Designing a minibinder for a clostridial ASCH domain

How can a small helical protein hold a surface that is partly oily and partly polar? The site on this ASCH domain-containing protein from Clostridium mixes aromatic and aliphatic side chains with charged groups and exposed backbone. Covering the oily parts releases water, which is favorable, but covering a polar group costs energy unless it finds a new partner.

The target sequence is: MEHYMTLFEKPFNLIKSREKIIEVRLNDKKRQLIRIGDLITFYKFPEKEEILTVKVLDKYVFEDFEQLYSNFDFSLFGCEEYTMKRMIDETYAIYTSEQEKVYGALGIKICLI

The starting binder, 77 residues long, is: VLEELDRLKERLERYFLTLSFSEQREFIARLVAIIRAAEEIVDRAGAGASAISREIVERLGVFAYRLDVRLEGQEEQ

A model of the two together, with the target as the first chain:
Amino acid sequence: MEHYMTLFEKPFNLIKSREKIIEVRLNDKKRQLIRIGDLITFYKFPEKEEILTVKVLDKYVFEDFEQLYSNFDFSLFGCEEYTMKRMIDETYAIYTSEQEKVYGALGIKICLI
Amino acid sequence: VLEELDRLKERLERYFLTLSFSEQREFIARLVAIIRAAEEIVDRAGAGASAISREIVERLGVFAYRLDVRLEGQEEQ
């Protein structure tokens, strides 16, 4: 199955350079449809003109983003020298704690195709 | 300054959530255009740009992305 979503320019570039291996999302109903072997096409926000297509290698579901981040080296997110506080603060700039509580967190291991 | 930015973002997001789907897309497009103009000013100043000015522009970019993510989630519902 093929999936489409936007991605902020920094993580987009980190996937493009193969520095970011795990993409992080809210595990909302749309993301719950993603299966191992599926394709994801990311559109670079804000112009949405540049794209990257990746293959889903694995998925990891956690109750919250802190648990997700605790289970991996931050370099896999492209955030090698980040503190946990910085990871969480930047995550909550995009998602609310209410959304996190309802849906939980999703890690998507990817590779460029 | 950053506290005032947070309050503005909260007010803008509340307003954004009252808009129709097409109005939300237009809101994001206009916000992005404003952010692009601000980025151009900061980039032209180079090392002369204040750290606070760069921070404000960066945070607005993230805010625009947050709204886009919110809109994308609504399209699937």
């Amino acid at each position: 199955m093929e999936h489409y979503m936007t991605l902020f320019e920094k993580p987009f570039n980190l996937i493009k350079s193969r520095e970011k291996i795990i993409e992080v999302r809210l595990n909302d109903k749309k993301r719950q449809l993603i299966r191992i072997g599926d394709l994801i096409t990311f559109y670079k926000f804000p112009e949405k003109e540049e794209i990257l297509t990746v293959k889903v290698l694995d998925k990891y579901v956690f109750e919250d983003f802190e648990q997700l981040y605790s289970n991996f080296d931050f370099s896999l997110f492209g955030c090698e020298e980040y503190t946990m506080k910085r990871m969480i603060d930047e995550t909550y700039a995009i998602y609310t704690s209410e959304q996190e509580k309802v849906y939980g967190a999703l890690g998507i291991k990817i590779c460029l195709i | 300054v950053l506290e005032e930015l947070d309050r503005l973002k909260e007010r803008l997001e509340r307003y954004f959530l009252t808009l129709s789907f097409s109005e939300q897309r237009e809101f994001i497009a206009r916000l992005v255009a404003i952010i692009r103009a601000a980025e151009e000013i900061v980039d032209r100043a180079g090392a002369g740009a204040s750290a606070i000015s760069r921070e404000i522009v960066e945070r607005l970019g993230v805010f625009a992305y947050r709204l886009d993510v919110r809109l994308e989630g609504q399209e699937e519902q």

Every structure and binding outcome here is an in silico prediction, not a measurement.

The binder's third helix lies along the target's T6, F8, F45 and I94, while its second helix reaches the target's P46 and E47. Each trial makes replacements in the binder and is compared with the incumbent, the best design so far.

What happens with V62A and E72F in the third helix, plus E76L in the tail? The variant underperforms in silico. A62 only grazes the target's F8, and F72 gives up the glutamate's hydrogen bond to the backbone of target T6. L76 finds target Y43 and K48, but the binder shifts, pulling its V69 off target I94 and Y95. The new contacts apparently fail to repay those losses.

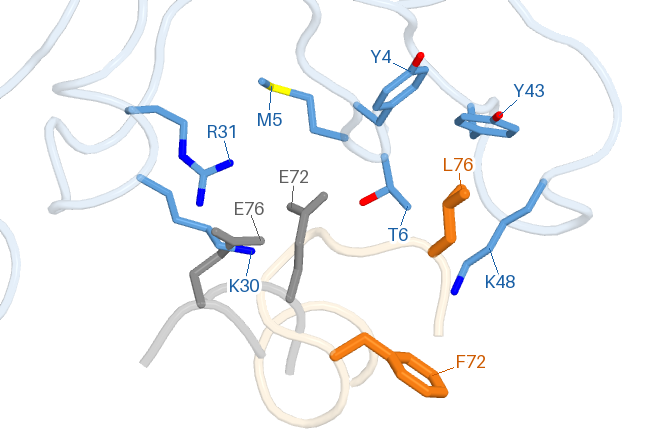
E72F and E76L near target T6, Y43 and K48, with old side chains gray, new ones orange and target residues blue. The close-ups each come from a single predicted structure, whose polar contacts are dashed; the description keeps to bonds found in a majority of the models.

How about V32A in the second helix, with R66G and E76R? This set is expected to hurt. A32 still meets target P46, and position 76 remains free of steady contact. The clearest loss is at 66, where arginine lay against target I94 and donated hydrogen bonds to the backbone of target Y92 and A93. Glycine can do neither, and it also tends to loosen helices.

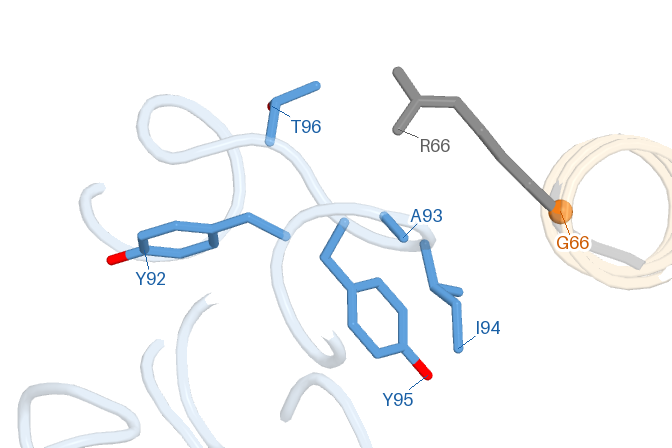
R66G beside target Y92, A93 and I94.

What follows from V62K, A64I and Y65N, all in the third helix? They are predicted to destabilize the complex severely, and no reliable binding arrangement emerges. The incumbent's Y65 nestles among target L7, F8, F45 and I94 while hydrogen bonding to the backbone of target T6. Asparagine probably cannot fill that space, though a lysine beside target F8 or a bulkier residue beside target F45 could share the blame.

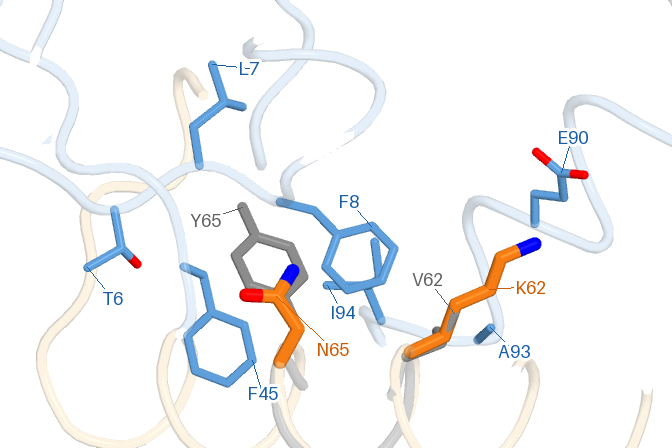
Y65N and V62K, laid onto the earlier design's pose, near target T6, F8, F45 and I94.

Now consider V32Y, D68A and R70L: which way do they go? They are predicted to be deleterious. Y32 keeps the contact with target P46, and position 70 still only brushes target Q99. A68 stays against target F45 but loses the aspartate's hydrogen bond to target T6 and salt bridge to target K48, a plausible cost. The binder's R66 also changes backbone partners.

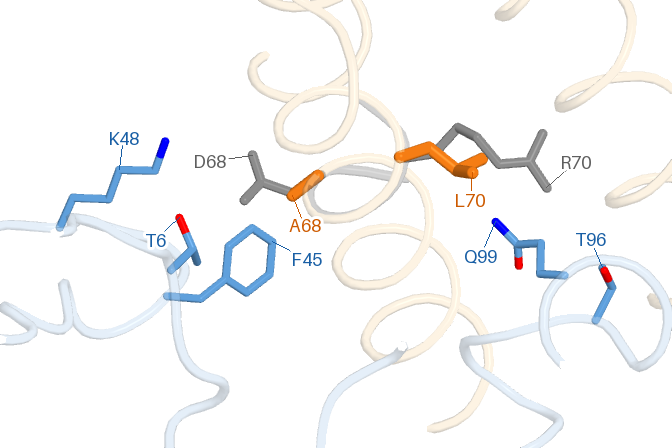
D68A and R70L with target T6, F45, K48 and Q99.

And the neighboring replacements A64L, Y65F and R66M? Together they underperform in silico. All retain nonpolar contacts, but F65 lacks the hydroxyl that bonded to the backbone of target T6, and M66 cannot bond to the backbone of target Y92 and A93. The binder's D68 loses its hydrogen bond too. Oily contact alone seems a poor substitute for these polar links.

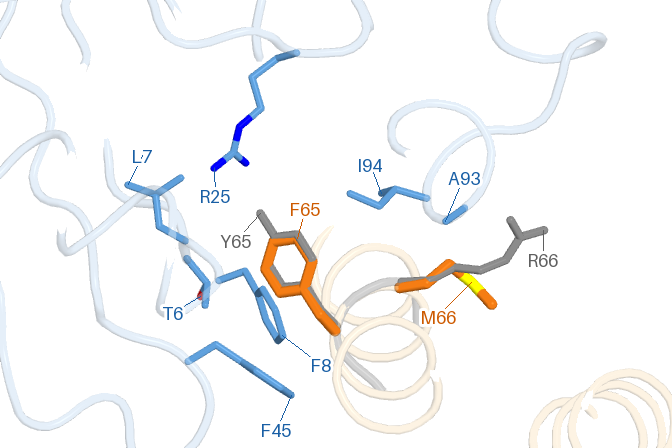
Y65F and R66M among target T6, F8, F45, A93 and I94.

What do R36K and D43E in the second helix achieve, together with G61A in the third? The combination is predicted to stabilize the complex and becomes the incumbent. Glycine at 61 scarcely reached the target, whereas alanine rests its methyl group on target F8 and should favor the helix. K36 lies against target E47, where arginine made a salt bridge, and E43 has no steady contact. Alanine is an attractive explanation, but its effect is not isolated.

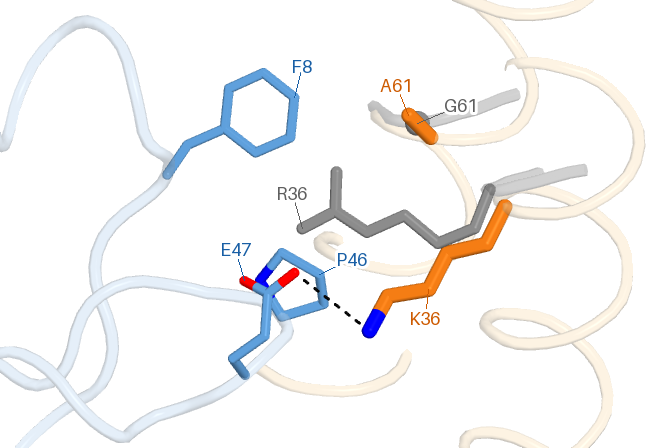
R36K and G61A with target F8, P46 and E47.

How does this incumbent respond to D68M and G73W in the third helix? The pair is expected to hurt badly. M68 touches target T6, F8 and F45 but forfeits the aspartate's polar bonds, while W73 merely skims target D28. The binder shifts, and its V32, A61 and V62 lose their contacts. The added bulk may displace the helix from its seat.

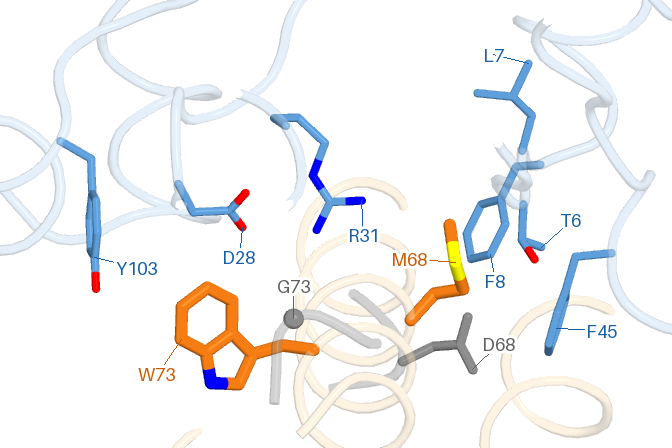
D68M and G73W near target T6, F8, D28 and F45.

What of A61E, V62I and E72L? This variant underperforms by a wide margin in silico. I62 still touches target F8, but E61 hardly does, and it puts a negative charge near that ring. In the incumbent, E72 forms a salt bridge with target R31, which leucine trades for contact with target T6. Either change could contribute, as could the lost bond from binder R66 to target Y92.

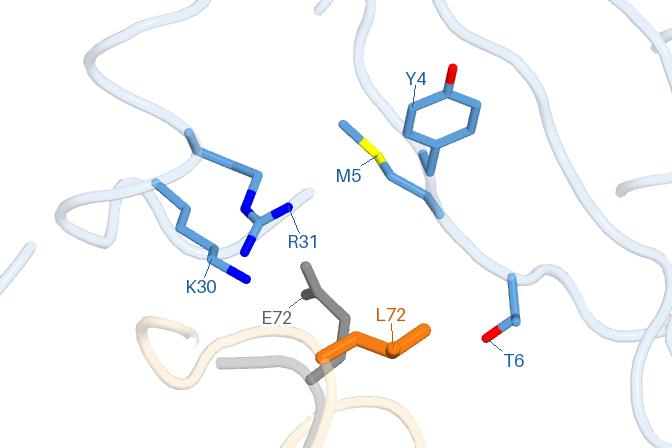
E72L near target T6, K30 and R31.

Suppose A61G restores the glycine while D68Y adds a ring: what then? The prediction is strongly deleterious. G61 gives up the close contact with target F8. Y68 lies against target T6 and F45 and hydrogen bonds to target K48, but the salt bridge is gone. A neutral hydroxyl is probably a weaker partner for that lysine, although the two replacements cannot be separated.

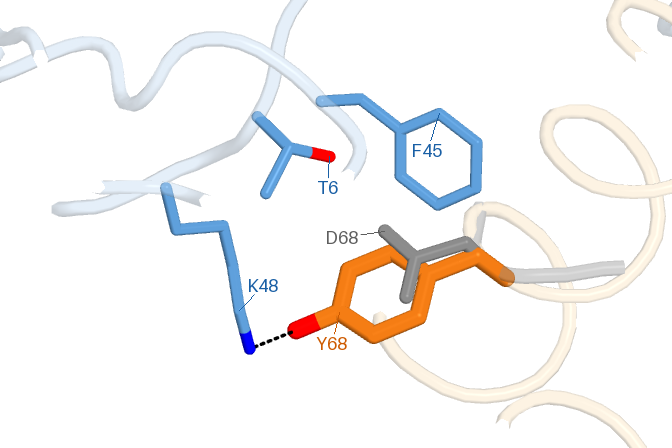
D68Y with target T6, F45 and K48.

Where do D68E and R70Y leave the design? They are predicted to be neutral, so the incumbent stays. E68 preserves the salt bridge to target K48 and the contact with target F45, and it touches target T6 without the hydrogen bond. Y70 has no steady partner, but the arginine offered little anyway. Here the charge at 68 seems to matter more than the exact length.

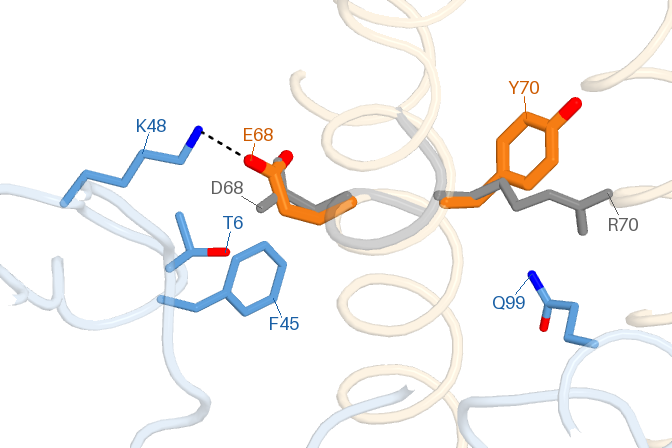
D68E and R70Y with target T6, F45, K48 and Q99.

What if D68E comes with V32Y and E72A instead? That set is predicted to destabilize the complex greatly. The binder adopts a different pose, with Y32 away from the target, E68 against target F8, and A72 against target F8 and F45. Since D68E was just tolerated, suspicion falls on its companions, or on the combination.

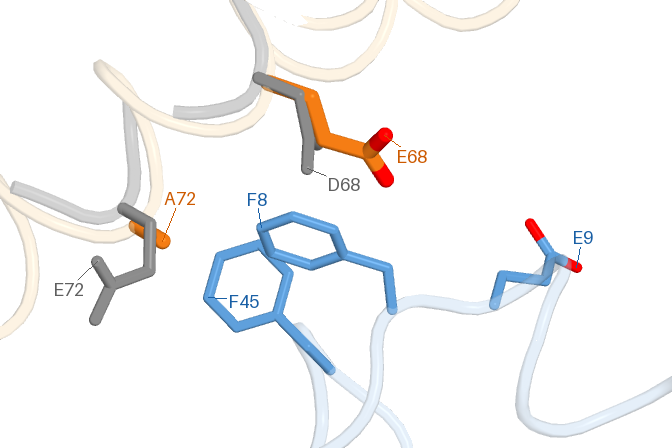
E72A and D68E near target F8, E9 and F45, with the old binder laid onto the new pose.

How do V32N and V62F fare? They underperform heavily in silico. Both actually widen their reach: N32 meets target F45 as well as P46, and F62 adds target A93 and I94 to F8. The contacts do not readily explain so large a drop, though binder R66 loses its bond to target Y92, perhaps crowded by the new ring.

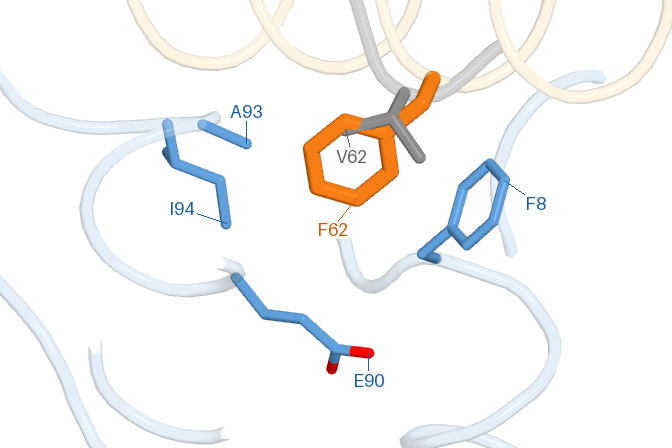
V62F among target F8, A93 and I94.

What about G73A at the end of the third helix and E76P in the tail? These are predicted to be beneficial, and the variant becomes the incumbent. A73, like the glycine, only brushes target D28, K30 and R31, and P76 just grazes target K30. However, the backbone of binder E75 now hydrogen bonds to that lysine. Alanine and proline both restrict backbone motion, so they may hold the tail in a useful position.

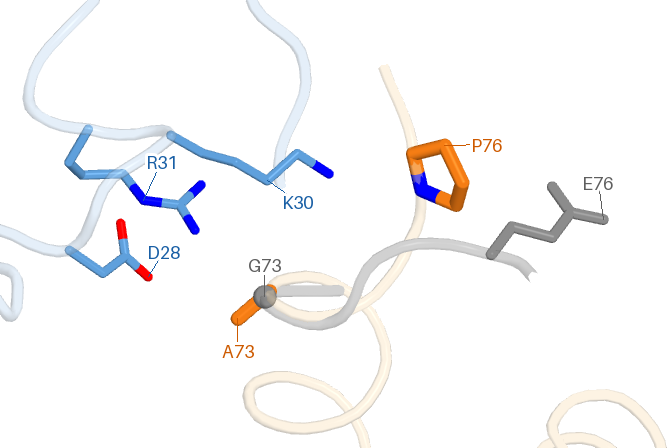
G73A and E76P near target D28, K30 and R31.

Does anything change with A61R and D68E? The variant performs about as well as the incumbent in silico and is not kept. R61 maintains contact with target F8 and adds a salt bridge to target E9, while E68 keeps the aspartate's partners. Binder E72 exchanges its salt bridges with target K30 and R31 for hydrogen bonds to target T6. Gains and losses may cancel.

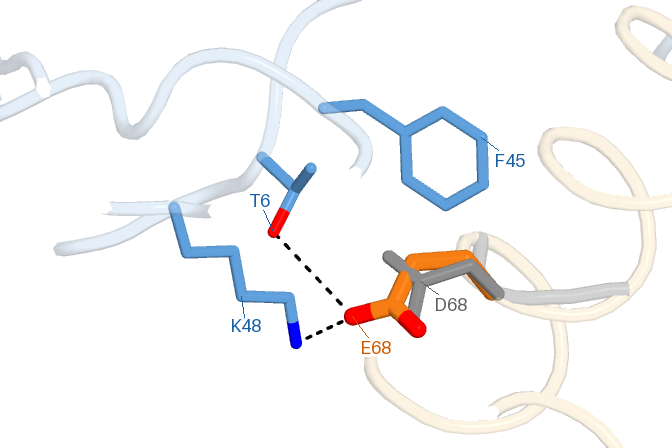
D68E with target T6, F45 and K48.

And A61R paired with S53A, earlier in the same helix? This is expected neither to help nor to hurt, and the incumbent remains. Position 53 has no steady target contact either way. R61 again touches target F8 and pairs with target E9. An exposed salt bridge often yields little, because both charges are already well served by water.

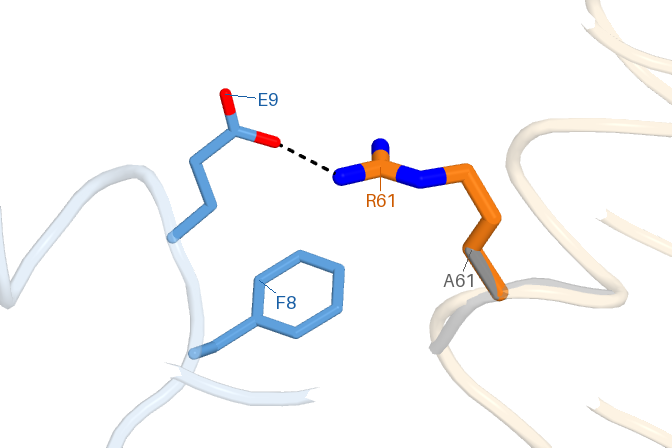
A61R beside target F8 and E9.

What comes of Y65Q, E72W and E75Y? They are predicted to be severely deleterious, leaving no dependable pose. Glutamine removes the ring that fills the target's nonpolar patch, along with a hydroxyl that in this incumbent also bonds to target R25. Tryptophan removes the charge facing target K30 and R31, and Y75 alters the tail beside them. The result echoes the set containing Y65N, though neither isolates the tyrosine.

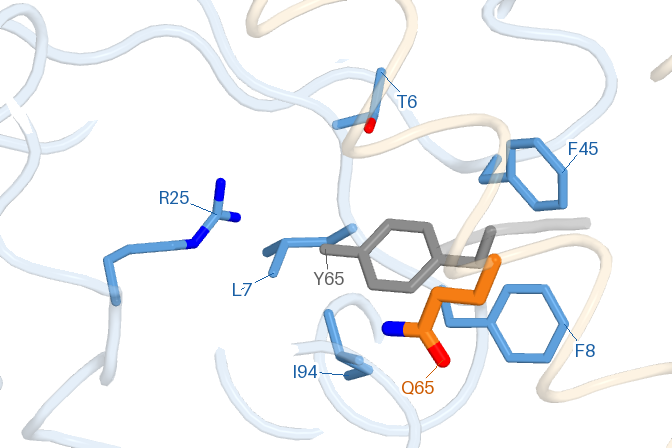
Y65Q among target T6, F8, R25, F45 and I94.

How do R66K, E72I and E75K compare? They are expected to hurt substantially. K66 keeps the positive charge and the contact with target I94, yet loses the hydrogen bonds to target Y92 and A93, which arginine's broad guanidinium group seems better shaped to make. I72 and K75 retain backbone bonds to target K30, but the salt bridges at 72 vanish, and a positive charge now sits near a basic patch.

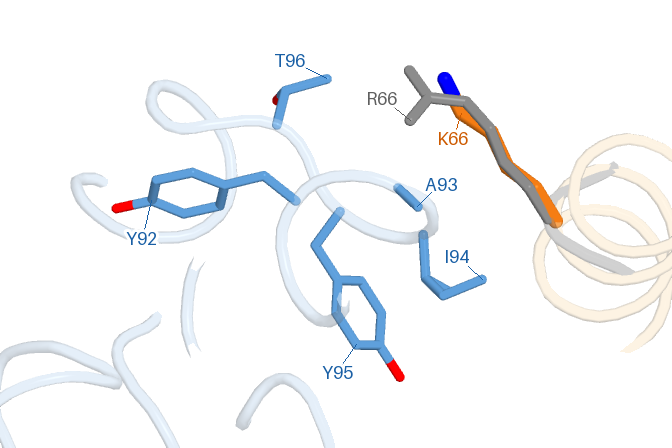
R66K beside target Y92, A93 and I94.

The best design overall carries R36K, D43E, G61A, G73A and E76P. It far outperforms the starting binder in silico, and its interface is predicted with confidence.

Its sequence is: VLEELDRLKERLERYFLTLSFSEQREFIARLVAIIKAAEEIVERAGAGASAISREIVERLAVFAYRLDVRLEAQEPQ

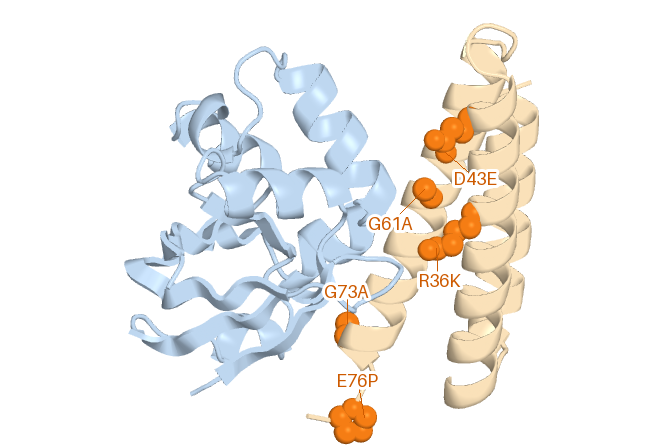
The final complex, with the target pale blue, the binder pale orange and side chains that differ from the start as orange spheres.

So what does this target want? With the caution that replacements always came in groups, the predictions favor a helix centered on binder Y65, its ring among target L7, F8, F45 and I94 and its hydroxyl bonded to the backbone of target T6. Around it they favor compact nonpolar side chains: V62 and A61 on target F8 (arginine also serves at 61), A64 on target F45, V69 on target I94 and Y95, and V32 on target P46.

At the polar rim, they favor arginine at 66 for the backbone of target Y92 and A93, an acid at 68 for target K48, glutamate at 72 near target K30 and R31, and a basic residue at 36 for target E47. Alanine at 73 with proline at 76 appears to suit the tail. The changes to avoid, on these predictions, are removing the tyrosine at 65, exchanging the charged residues at 66, 68 and 72 for uncharged ones, and adding bulk at 62 simply to touch more of the target.